The starting design is a 68-residue minibinder that lays two helices against a putative nucleotidyltransferase from Caldisphaera. Its structures and all shifts in binding come from computer modelling of the interface, not from measurement.

Target: MVSLKAFVEILRKLLDEGVKFTIIGDTVILLNIKSEDLGEDIDLFVESPSILENENFYEELSNKNKWSYGKTWLGTPRITAVIFNEEINLDLYENLYDFYIPNSFINNAQRIDINGLRLKTISIEQYLVLKSYSGKEEDIEKLKDILNIIKKNKIRIHEDKIVEAAKEVGEENTILRKLKELGYLR

Starting binder: SREEEAARLYEQIMIVAEAIERVRAQGSSKMNDGRVANYQERLRRLVSKYRALVDDPEVEALYRRLVG

A model of the two together, with the target as the first chain:
């Protein structure tokens, strides 16, 4: 479990090293509810330097900071960073192999300020659409849990943004039906 | 070295080229068309770097087939 302080400092170090990224995955939910616990894993979409084209960069960055370097399930970098005696896994992705996020989600990513650090993140609506597109049972169960978190924290979900994101994925009828069945839409 | 860089670029080109062919074999969809377009843009950049190092007609023909 990673504190907000450690989260910000680790991401600041990545930005300082010249990594351009957008926050994706479960961290999006935690940030929207303003959680002080940012979990164990941060999923980042890397815009530059390209993972494919700069295979040594992320390993060298890890070694420079005395962090552990490994691989995700996709074969992209997994960095186990340590700061303030807190350990966090940075799972880095780009549009490679079987992983894809529409470019518009990244190009139009939201900008947020967390403790003086400007960060890019996909929207909660985009997260929900991507998670529902998966079709995996574990992702459907996750979406049920997330709905409870959203209701508890009174997070506003914009139906027009969900529809827009679903259209960009191109499976909007299936995605919207799933989200409606789960209780995210009327 | 120049030779090591060219070898690395060639490997990356082949990875991206195979990805385009694999996604096309899965059939057309908005998601898959976006994946192909993304790979084509990347292939363009990689081939641009590669041709600065090596005159390789086979890679040029591959590029025209997959992007052109």

On binder helix 1, Q12 and I15 touch target L52. Helix 2 supplies most contacts, running from K30 and M31, beside target V169 and G170, across the target's E94–Y100 loop to K49, which pairs with target E53. Each step changes one binder residue in the parent, the best design so far.

Problem 1. How does R35F compare with the parent in affinity?

Solution. It is predicted to fall far short. R35 on helix 2 forms a salt bridge with target D98, hydrogen-bonds to the Y97 backbone and rests on Y100. Phenylalanine can make neither polar link, which may be why the variant finds no reliable placement.

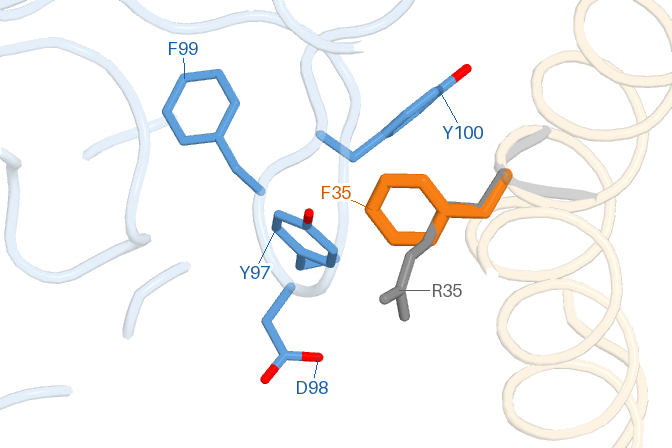
R35F, overlaid on the parent's pose near target Y97, D98 and Y100, with the old side chain gray, the new orange and target residues blue. The close-ups each come from a single predicted structure, whose polar contacts are dashed; only those that persist from model to model count as bonds in the text.

Problem 2. Could K30Y cost the binder some grip?

Solution. Yes, the modelled grip loosens. K30 on helix 2 hydrogen-bonds to the backbone of target K167 and touches G170. A bulky ring may fit poorly there, but the variant's position is too uncertain to tell.

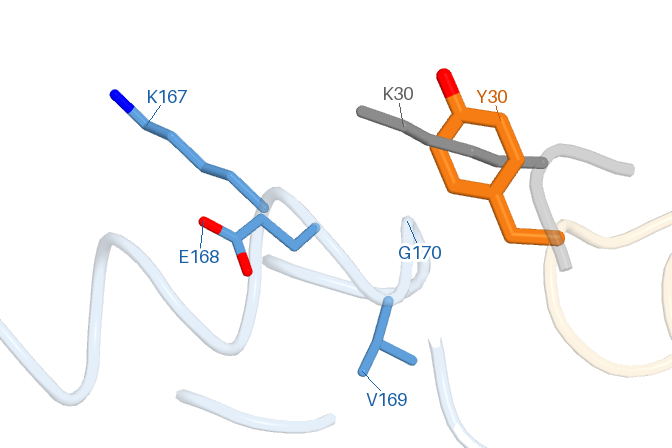
K30Y beside target K167 to G170.

Problem 3. Would Y39F bind less well than the parent?

Solution. No, it is expected to bind about as well. This helix 2 ring still leans on target L96 but, without its hydroxyl, loses a hydrogen bond to the Y97 backbone. Binder I15 gains contact with Y97, perhaps compensating.

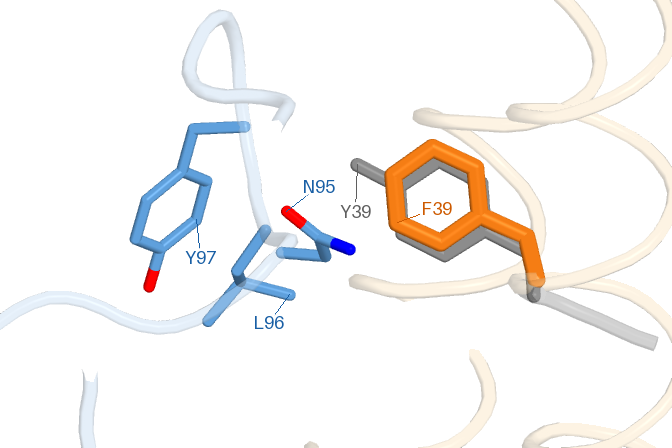
Y39F beside target L96 and Y97.

Problem 4. Should Y39N count as a gain-of-binding change?

Solution. Yes, it gains predicted binding and becomes the parent. Asparagine leaves target L96, keeps the hydrogen bond to the Y97 backbone and packs against Y97, as binder I15, V16 and A19 now do. Removing the ring seems to let Y97 settle against helix 1, outweighing backbone hydrogen bonds lost by binder Q12 and R35.

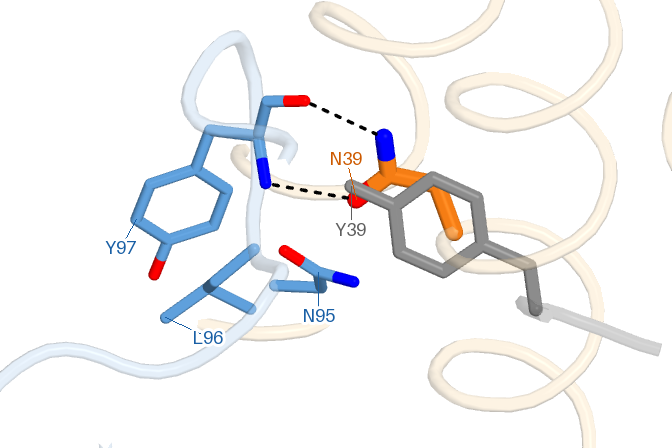
Y39N beside target L96 and Y97.

Problem 5. What would you expect N38S to do to binding strength?

Solution. Probably strengthen it, by the model, so the change is kept. This helix 2 position still touches target N95, although both it and binder R42 lose hydrogen bonds to that residue's backbone. Binder K49 gains a salt bridge with target E53. A smaller side chain may let the helix seat more comfortably.

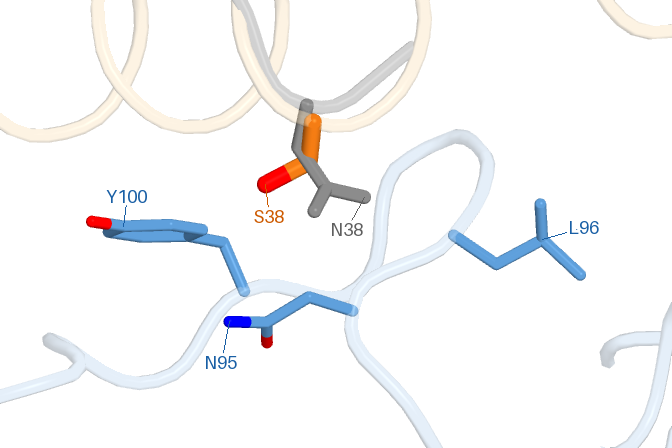
N38S beside target N95, L96 and Y100.

Problem 6. How does R42M measure up against the parent?

Solution. It outperforms the parent in predicted affinity and replaces it. R42 on helix 2 forms salt bridges with target E53 and E94 while lying against L52 and L96. Methionine gives up the bridges and packs against L52, E53 and L96, and binder Q12 regains its hydrogen bond to the L52 backbone. The two leucines apparently prefer a nonpolar neighbour.

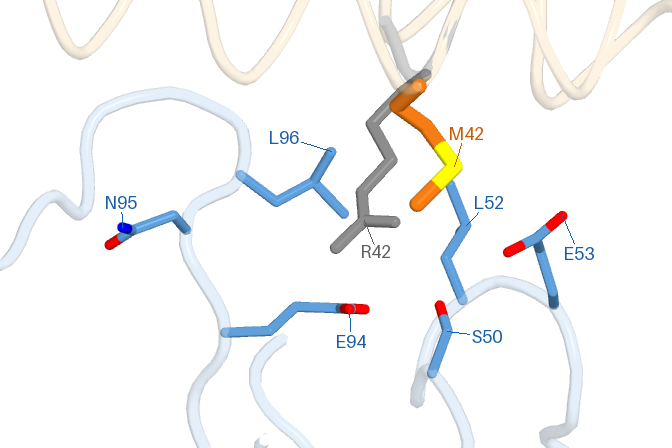
R42M among target L52, E53, E94 and L96.

Problem 7. Could A19L weaken the binder's hold?

Solution. Yes, the computed hold loosens greatly. A19 on helix 1 touches target Y97, and leucine reaches D98 as well. Binder Q12 loses target L52, while R35 trades its hydrogen bond to the D98 backbone for a salt bridge. The extra bulk probably shifts the binder out of place.

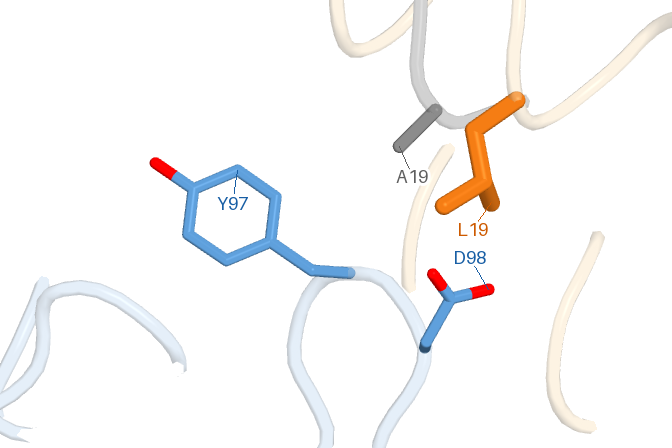
A19L beside target Y97 and D98.

Problem 8. Would M31A bind less well?

Solution. Yes, far less well in the model. M31 on helix 2 nestles among target Y100, P102, Y133 and V169. Alanine has only a backbone-to-backbone hydrogen bond with V169, and binder K30 loses its contact with that valine. The large penalty likely comes from emptying a hydrophobic pocket.

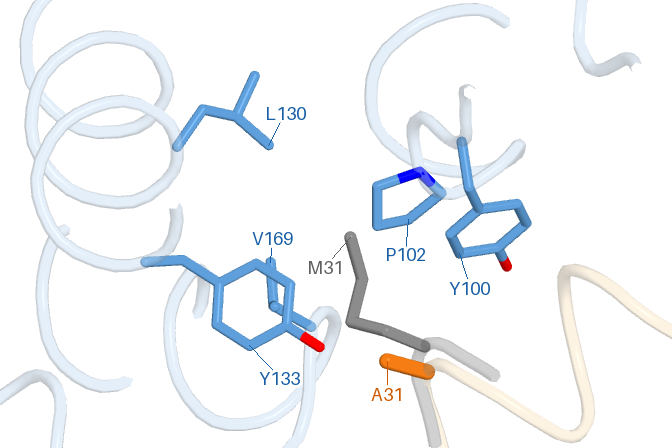
M31A among target Y100, P102, Y133 and V169.

Problem 9. Is L46K a gain-of-binding change?

Solution. No, it loses predicted binding. L46 on helix 2 only grazes target L52 and E53. Lysine packs against L52 and hydrogen-bonds to its backbone, while binder Q12 loses its own bond there. The exchange may bring a charge beside a nonpolar patch for no net gain.

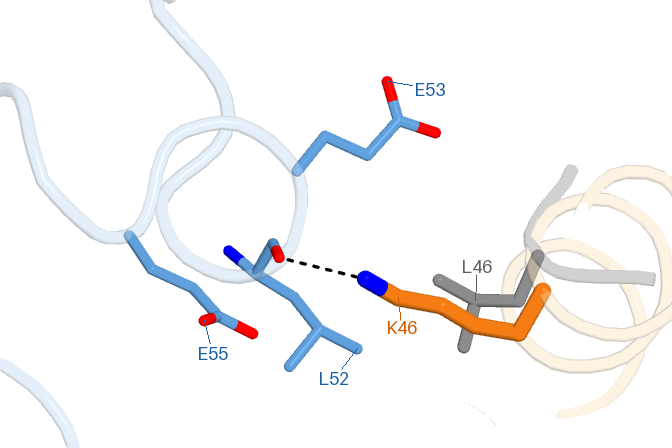
L46K near target L52 and E53.

Problem 10. What should R22F do to binding, if anything?

Solution. Probably nothing, the model suggests. R22 on helix 1 forms a salt bridge with target D98, whereas phenylalanine makes no lasting contact. The bridge seems to contribute little, as is common where water competes for the charges.

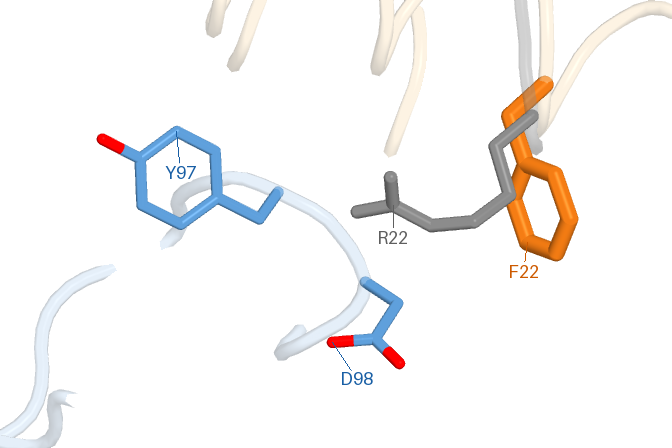
R22F near target Y97 and D98.

Problem 11. How does V16I compare with the parent?

Solution. It matches the parent closely in computed affinity. V16 on helix 1 just brushes target L52, L96 and Y97. Isoleucine, one carbon larger, packs against L52 and Y97, but the added contact brings no clear benefit and is not carried forward.

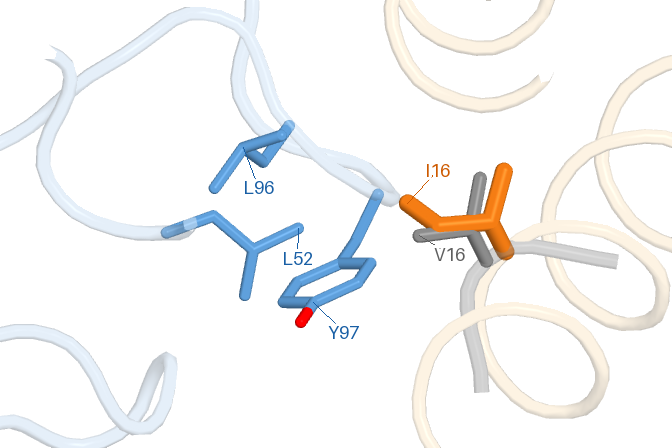
V16I near target L52, L96 and Y97.

Problem 12. Could K49Q cost the binder some grip?

Solution. No, the predicted grip stays much as before. On helix 2, the salt bridge from K49 to target E53 becomes a hydrogen bond from glutamine. A neutral polar partner appears to be enough.

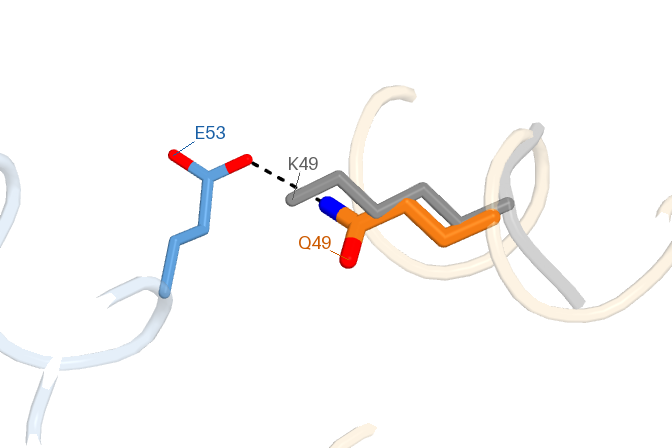
K49Q beside target E53.

Problem 13. Would S38N bind less well than the parent?

Solution. Yes, it is expected to bind less well. The restored asparagine touches target Y100 as well as N95, but binder Q12 loses target L52 and M42 loses target E53. This agrees with step 5 and suggests that bulk here disturbs contacts farther along.

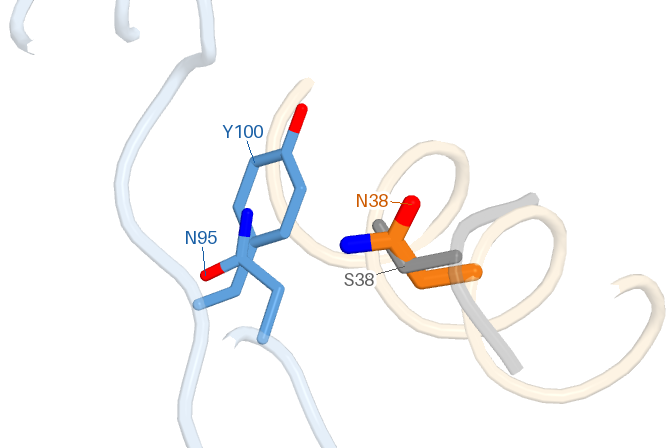
S38N beside target N95 and Y100.

Problem 14. Should K30N count as a gain-of-binding change?

Solution. No, the modelled effect is neutral. Like lysine, asparagine hydrogen-bonds to the backbone of target K167 and touches V169 and G170, and it adds a bond to the E168 backbone. Taken with K30Y, this suggests that fit matters more here than charge.

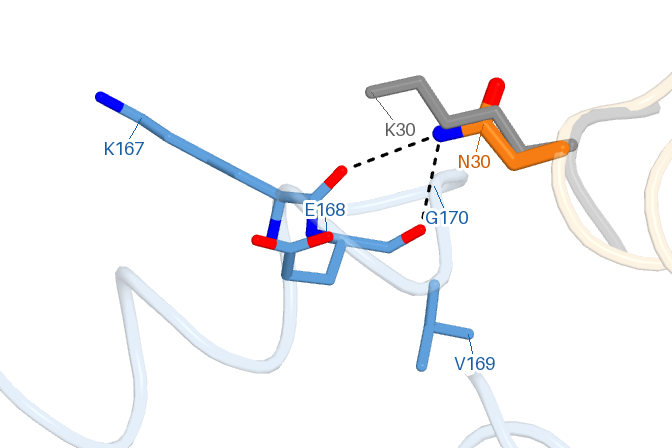
K30N beside target K167 to G170.

Problem 15. What would you expect from S38A?

Solution. Probably no shift in computed binding. Alanine touches target N95 just as serine does, so the hydroxyl looks dispensable while the side chain stays small.

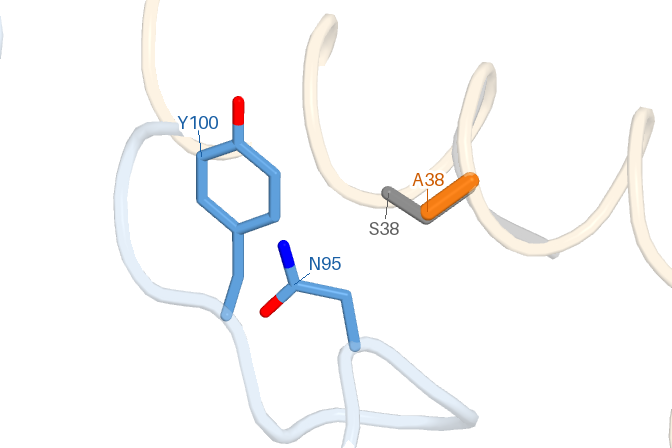
S38A near target N95 and Y100.

Problem 16. How does R22V compare with the parent in affinity?

Solution. The two are predicted to match closely. Valine drops the salt bridge to target D98 and forms no stable contact in its place. As with R22F, the interface seems not to rely on this position.

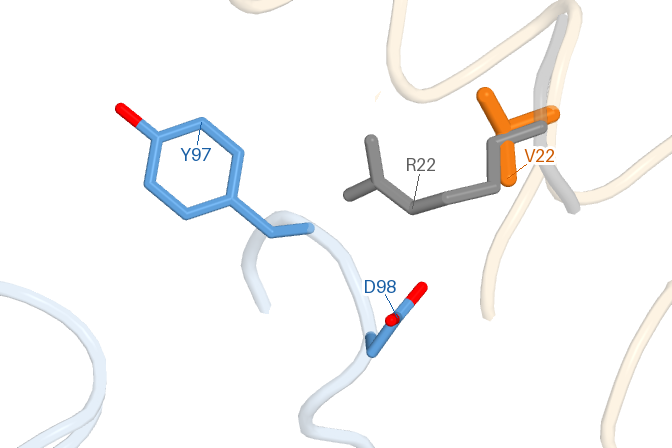
R22V near target Y97 and D98.

Problem 17. Could S38Y loosen the binder's hold?

Solution. Yes, the predicted hold loosens sharply. Tyrosine still touches target N95, and binder V16 gains target Y97, but Q12 loses target L52 and R35 loses its hydrogen bond to the target D98 backbone. The ring probably wedges the surfaces apart, fitting the size trend at this position.

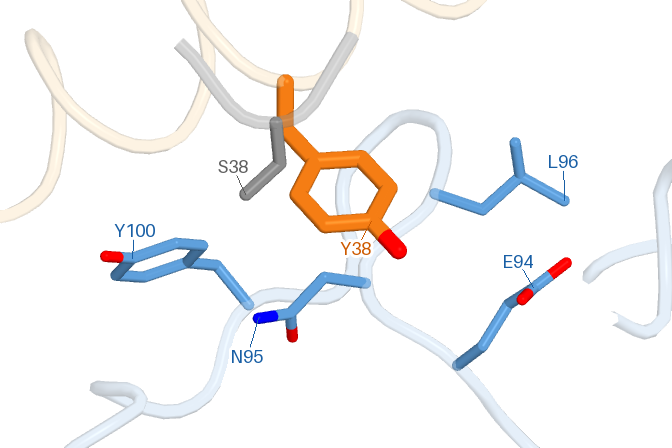
S38Y beside target E94, N95, L96 and Y100.

The best design overall is the one from step 6, carrying Y39N, N38S and R42M. It is predicted to bind far better than the start, with a confidently modelled interface.

Final binder: SREEEAARLYEQIMIVAEAIERVRAQGSSKMNDGRVASNQEMLRRLVSKYRALVDDPEVEALYRRLVG

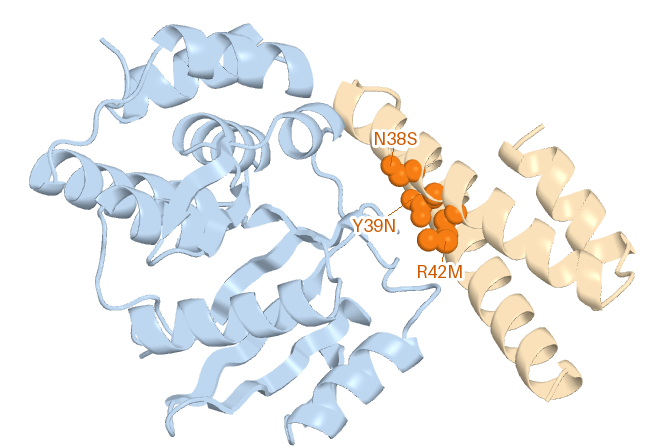
The final complex, with the target pale blue, the binder pale orange and the side chains that differ from the start as orange spheres.

On this target, the predictions favor nonpolar packing at two sites: binder M31 in the pocket formed by target Y100, P102, Y133 and V169, and M42 against target L52 and L96. Between these, they favor arginine at 35 beside target D98, asparagine at 39 bonding to the Y97 backbone, and small residues that leave the target's loop room, alanine at 19 and serine or alanine at 38. Lysine or asparagine suits position 30, while the charges at 22 and 49 appear optional.

The predictions weigh against bulk at 19 and 38, the aromatic replacements tried at 30 and 35, alanine at 31 and lysine at 46. Several of these also break the hydrogen bond from binder Q12 to the target L52 backbone, so judge a new contact together with what it displaces elsewhere.